Shaping a nanobody interface against a DUF1902 protein

The target is a bacterial DUF1902 domain-containing protein: MPNKVEFHIEALWDEQAHVWVATSEDVPGLATEADTQEALMEKLNMMVPELLVLNGVRIGKKTQIEVLSKRKALLPIAP

The starting binder is a nanobody, numbered sequentially along its chain: EVQLVESGGGVVQPGGSLRLSCVASRISFRIEIMAWYRQTPGNQRDWLATILRNGWQIYADSVKGRFTVSRDNAKNTVYLQMNSLRPEDTALYYCRDTITGYWGQGTLVTVSS

Co-folded model of the target and the binder:
Amino acid sequence: MPNKVEFHIEALWDEQAHVWVATSEDVPGLATEADTQEALMEKLNMMVPELLVLNGVRIGKKTQIEVLSKRKALLPIAP
Amino acid sequence: EVQLVESGGGVVQPGGSLRLSCVASRISFRIEIMAWYRQTPGNQRDWLATILRNGWQIYADSVKGRFTVSRDNAKNTVYLQMNSLRPEDTALYYCRDTITGYWGQGTLVTVSS
């Protein structure tokens, strides 16, 4: 069975800049930022295909990305 | 449109160092997400490093520990510091504005053995 071609992207919240920062070990050269997850996905949909072509990777109709988003926050604790 | 101009290339011996610069020339344009690539004849352009607006740096495995990307937002400039150069680093080096997709014209680095 042919396997899906899936590219993994990690999105980290930058608290100081108030943006999601996306990078990927699967997509060399991918680094971008956006205010929201929706805006990030729109940028990724445009940027990832271009980067894959630049990297010599064929893409097809079953090519997809998986975005794993992580955000750390300090809990508000008062005595 | 943005014009990107690379400089700092040249001839260097193995083990040497060079610092490349990439200046965005439009007065109203601010560099945001900038990347460095290199290309040898007959091959694709290889990604080397990217620097985000907030200063995060991401490197290809092939150059980690030897190359450092940095930025000076006041000068609208990004830099690539290249140390411990090898003959395999001989290439035409490009900067790229990742948001717009514009490329500079390239600066040639030759590492002679």

The site spans target strands, including V21, T23, T32 and E33, neighboring loop residues such as A31, and a helical stretch from M47 to N55. The binder's CDR2 loop covers the strand region, while CDR3 and framework residues meet the helix. All structures and binding outcomes here are computed rather than measured. Each design modifies the baseline, the best binder so far.

The first design combines I33→S in CDR1 with L52→F in CDR2. I33 rests on target T32, and L52 on target V21 and A31. Once both are introduced, the predicted interaction weakens sharply. No reliable pose emerges, and the effects of lost packing at 33 and added bulk at 52 cannot be separated.

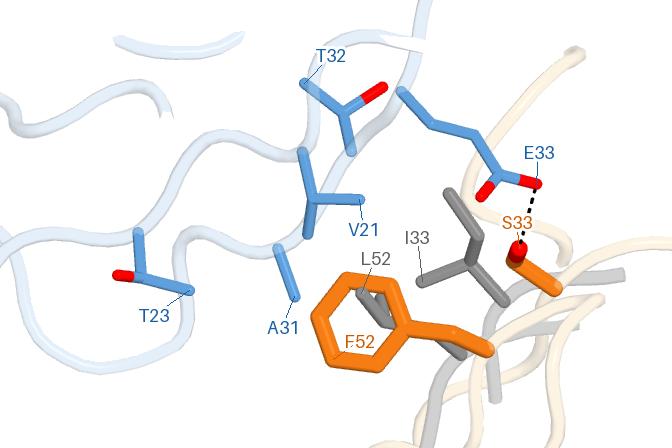
I33→S and L52→F, with old side chains gray, new ones orange, and target V21, T23, A31, T32 and E33 blue. In every panel, a dashed line is a polar contact in that particular model; a bond that most other predictions lack is treated as absent in the text.

Next, W56→I replaces a CDR2 tryptophan lying against target L12 and V21. When it is introduced, predicted binding improves, and this design becomes the baseline. I56 meets target D14 and binder L52 gains contact with target E33, although hydrogen bonds from binder Q44 to target G56 and binder N54 to target D14 disappear. The smaller side chain may let the loop settle more favorably.

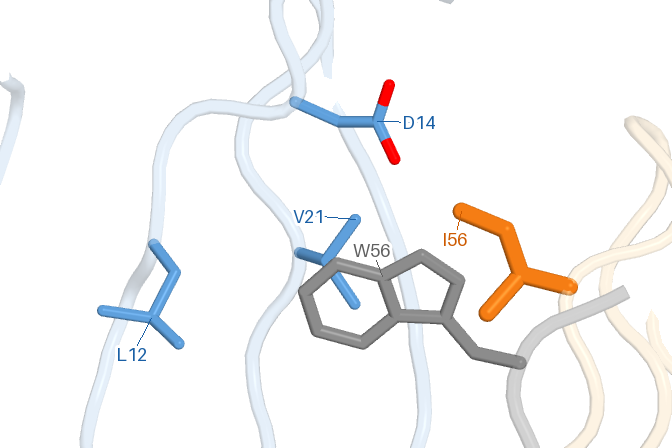
W56→I beside target L12, D14 and V21.

The pair I56→Y and I58→L alters CDR2's contacts with target D14 and with target T23 and A31, respectively. Following these replacements, the modelled complex is less stable. Y56 shifts to target V21, while L58 keeps only T23. Either the restored aromatic bulk or the lost A31 contact could be responsible.

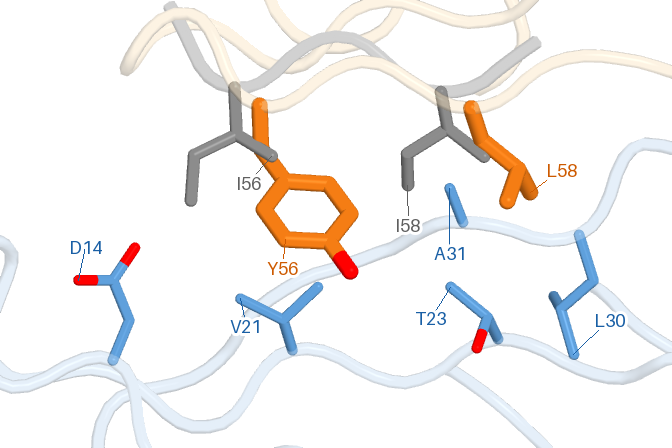
I56→Y and I58→L with target D14, V21, T23, L30 and A31.

R53→K exchanges a CDR2 arginine that forms a salt bridge with target E33. It makes for an essentially unchanged binder in the prediction, and the baseline keeps arginine. Lysine only grazes E33, suggesting that the bridge contributes little, at least while a positive charge remains.

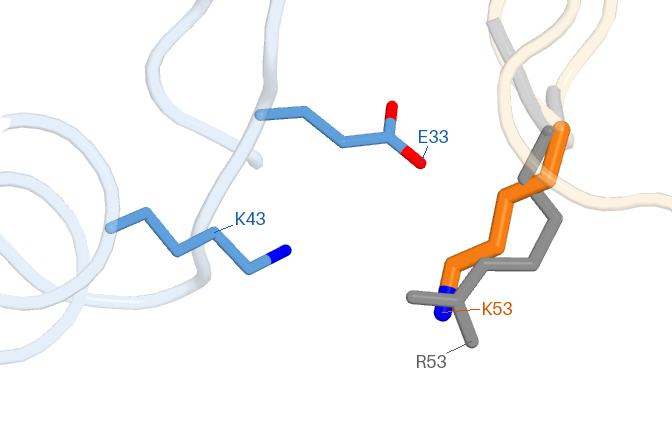
R53→K near target E33 and K43.

In CDR3, T98→L enlarges a residue that just brushes target M47. The prediction flags a large loss of affinity. With no dependable pose the cause is uncertain, though leucine may be too bulky or may lack a hydroxyl the loop needs.

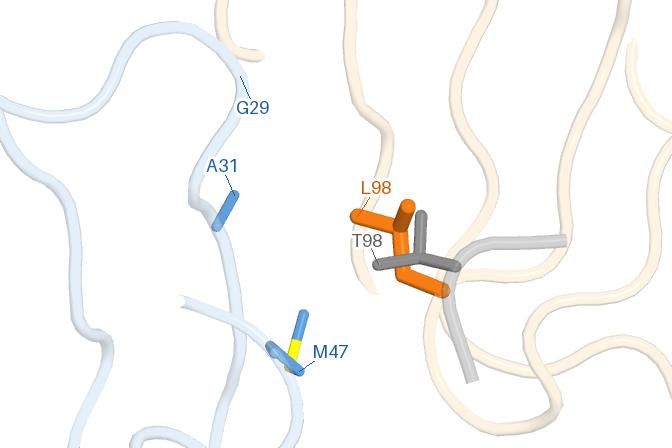
T98→L with target G29, A31 and M47.

G101→H adds a side chain where CDR3 lightly contacts target E50. Once it is introduced, the computed interaction weakens. Histidine both lies against E50 and hydrogen bonds to it, so the contacts do not explain the loss. Glycine may permit a backbone shape that histidine strains.

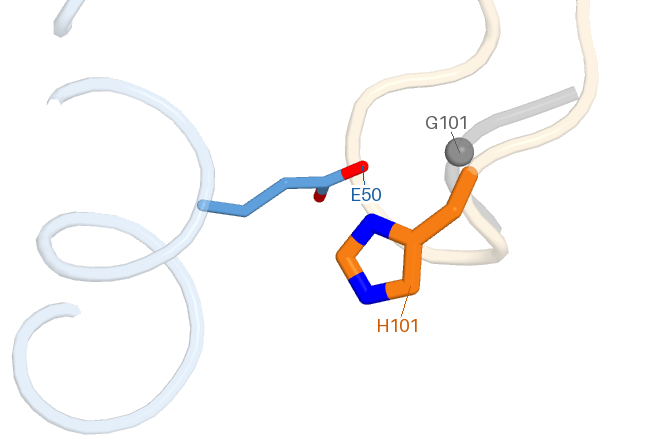
G101→H beside target E50.

T50→I changes a CDR2 threonine seated on target A31. When it enters the baseline, predicted binding is greatly weakened, and the binder has no clear placement. Isoleucine keeps the branching but trades a hydroxyl for an ethyl group, which this spot may not accommodate.

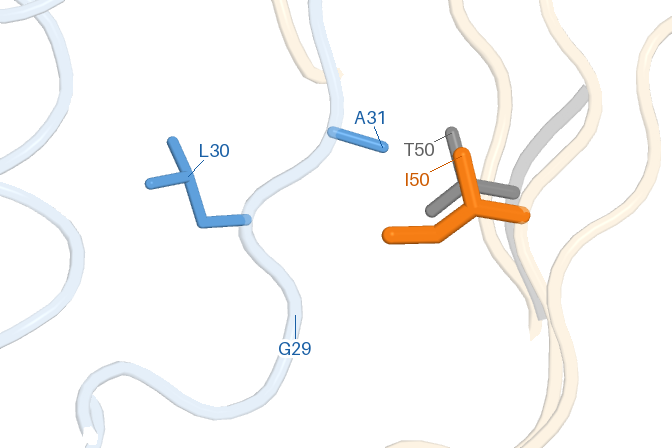
T50→I with target G29, L30 and A31.

Another design joins R53→K to I58→W, changing the salt bridge to target E33 and the packing against target T23 and A31. Following both replacements, the modelled complex is far less stable and lacks a trustworthy pose. Since lysine alone is tolerated, the large tryptophan is the likelier cause.

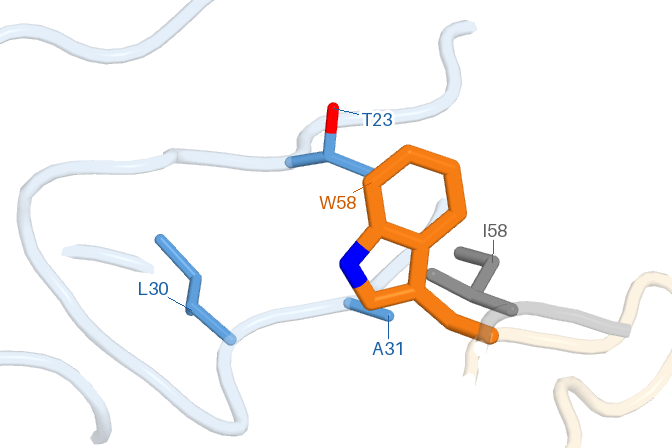
I58→W with target T23, L30 and A31.

N54→V replaces a CDR2 asparagine resting against target A17. It makes for a better predicted binder and joins I56 in the baseline. Valine keeps A17 and also reaches target E33, to which binder R53 gains a backbone hydrogen bond. The turn appears to fit more closely around that glutamate.

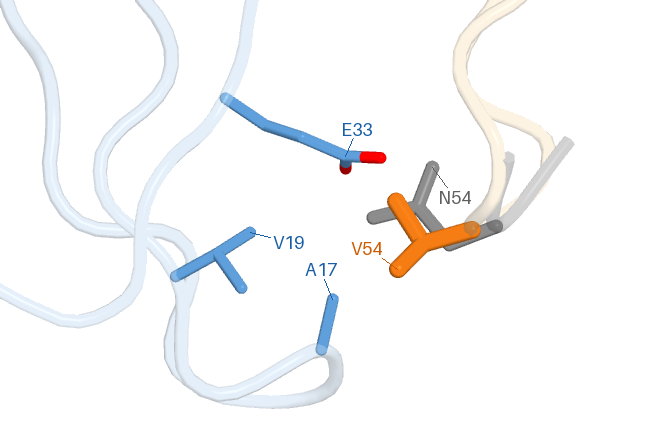
N54→V among target A17, V19 and E33.

L52→W changes a leucine that now touches target V21, A31, T32 and E33. A steep drop in affinity is predicted. No convincing pose remains, plausibly because the double ring overfills a space that leucine already occupies well.

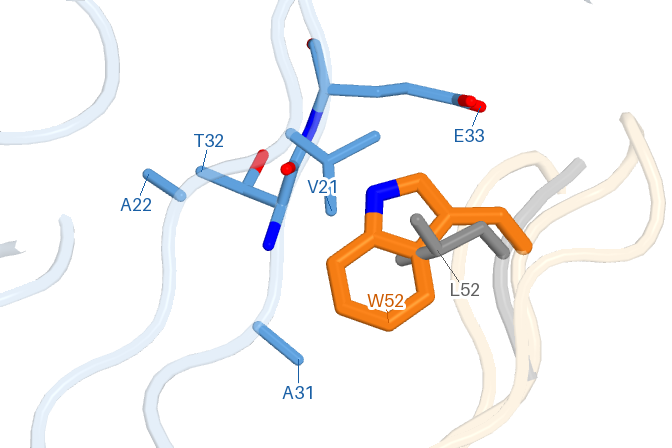
L52→W laid onto the earlier design's pose, with target V21, A22, A31, T32 and E33.

T50→F puts a ring in place of the threonine facing target A31. Once it is introduced, the computed interaction weakens severely, leaving the pose unresolved. Both replacements at this position add bulk and remove a hydroxyl, so either size or polarity could matter.

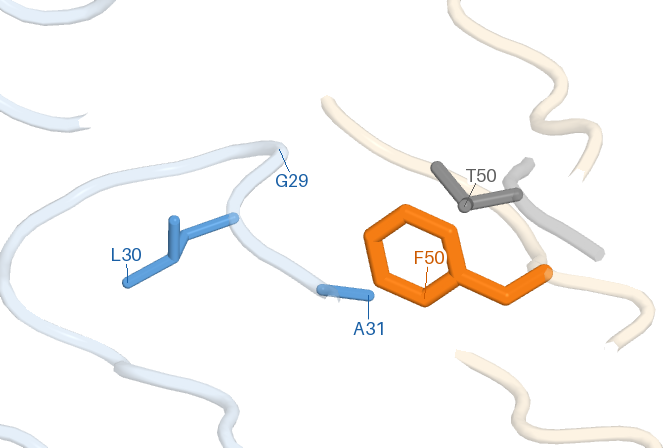
T50→F beside target G29, L30 and A31.

I99→L alters a CDR3 residue with no consistent target contact. When it is introduced, predicted binding is essentially unchanged, and the baseline retains isoleucine. Leucine reaches target M47, but this contact apparently adds little.

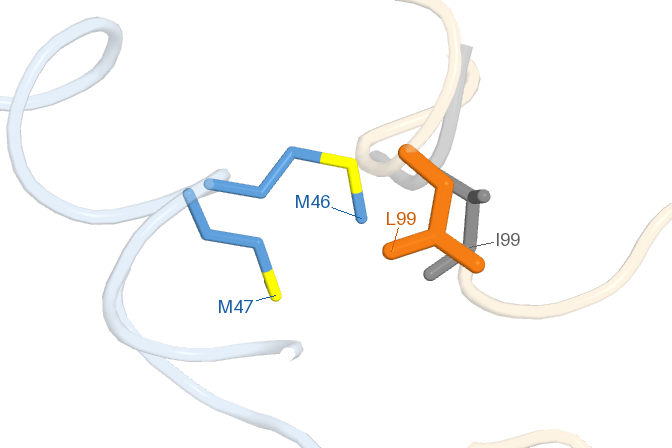
I99→L near target M46 and M47.

L52→Y returns to the leucine amid target V21, A31, T32 and E33. Following this replacement, the complex is predicted to be much less stable, with no settled pose. As with tryptophan, a rigid ring probably crowds the site.

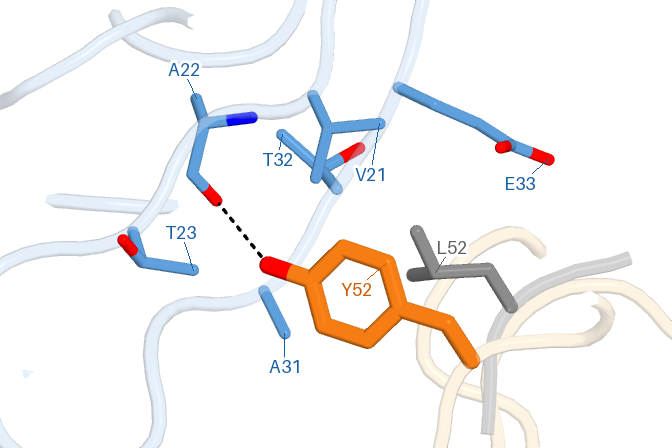
L52→Y with target V21, A22, T23, A31, T32 and E33.

I33→L and R53→Y together change the residue resting on target T32 and the one making a backbone hydrogen bond to target E33. They make for a worse predicted binder. Both contacts survive, L33 adds target M47, and binder Q44 gains a hydrogen bond to the backbone of target L54. These contacts do not account for the decline, and neither replacement can be singled out.

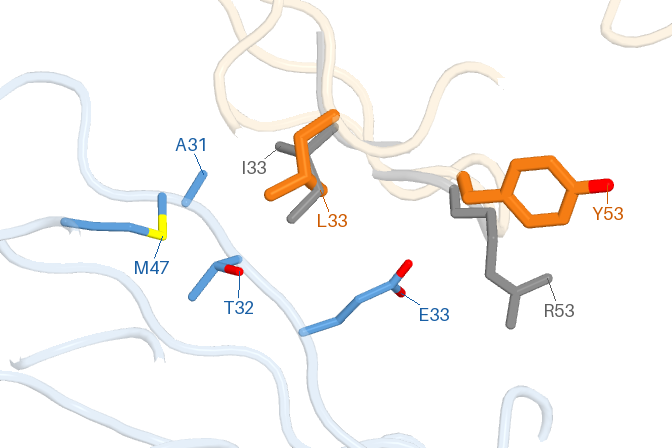
I33→L and R53→Y with target A31, T32, E33 and M47.

L52→Y is then paired with T98→M, altering the packing around target V21 and A31 and the faint contact with target M47. The prediction points to a large affinity loss and offers no reliable pose. Tyrosine alone has a similar effect, so methionine's contribution is unknown.

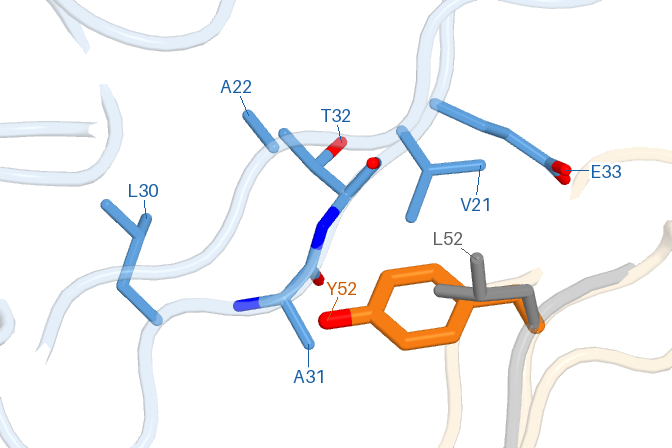
L52→Y laid onto the earlier design's pose, with target V21, A22, L30, A31, T32 and E33.

R53→K and V54→S change neighbors in the CDR2 turn, where R53 makes its backbone hydrogen bond to target E33 and V54 touches target A17 and E33. Once both are introduced, the predicted interaction strengthens, and they enter the baseline. K53 preserves the backbone bond, while S54 hydrogen bonds to E33 through both backbone and side chain. A small hydroxyl donor suits a carboxylate and may explain the gain, although serine is not tested alone.

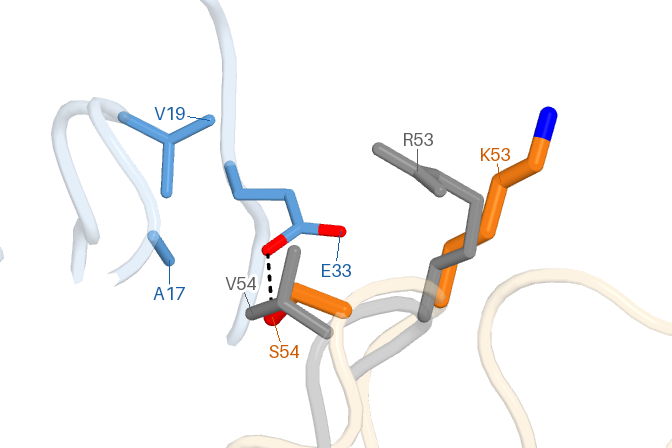
R53→K and V54→S beside target A17, V19 and E33.

The best design overall carries R53→K, N54→S and W56→I, and is predicted to bind far better than the start: EVQLVESGGGVVQPGGSLRLSCVASRISFRIEIMAWYRQTPGNQRDWLATILKSGIQIYADSVKGRFTVSRDNAKNTVYLQMNSLRPEDTALYYCRDTITGYWGQGTLVTVSS

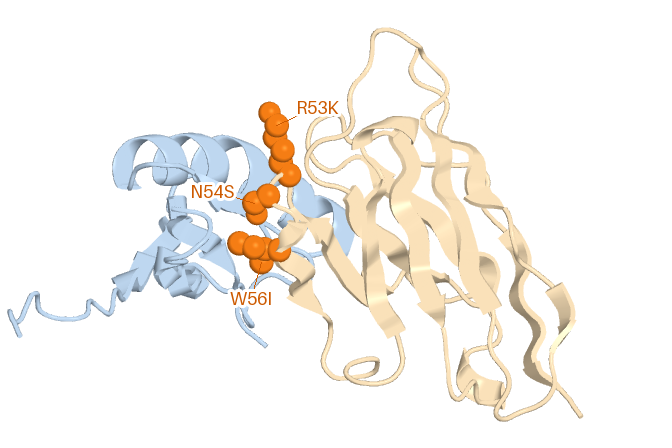
The final complex, with the target pale blue, the binder pale orange and the changed side chains as orange spheres.

The predictions favor a compact CDR2 against this target: threonine at 50 over target A31, leucine at 52 amid target V21 and A31 to E33, and isoleucines at 56 and 58 against target D14 and T23. They favor a turn that hydrogen bonds to target E33, best with lysine at 53 and serine at 54. Around this core, binder I33 and W47 rest on target T32 and G29. Along the helix, binder Y37 and W103 cover target L54, binder Q44 bonds to the target backbone, and binder R96 pairs with target E50, though these helix contacts go untested.

The predictions disfavor aromatic rings at binder positions 50 and 52, and probably 58, as well as isoleucine at 50, leucine at 98 and histidine at 101. On this surface, a close fit appears to matter more than an extra contact.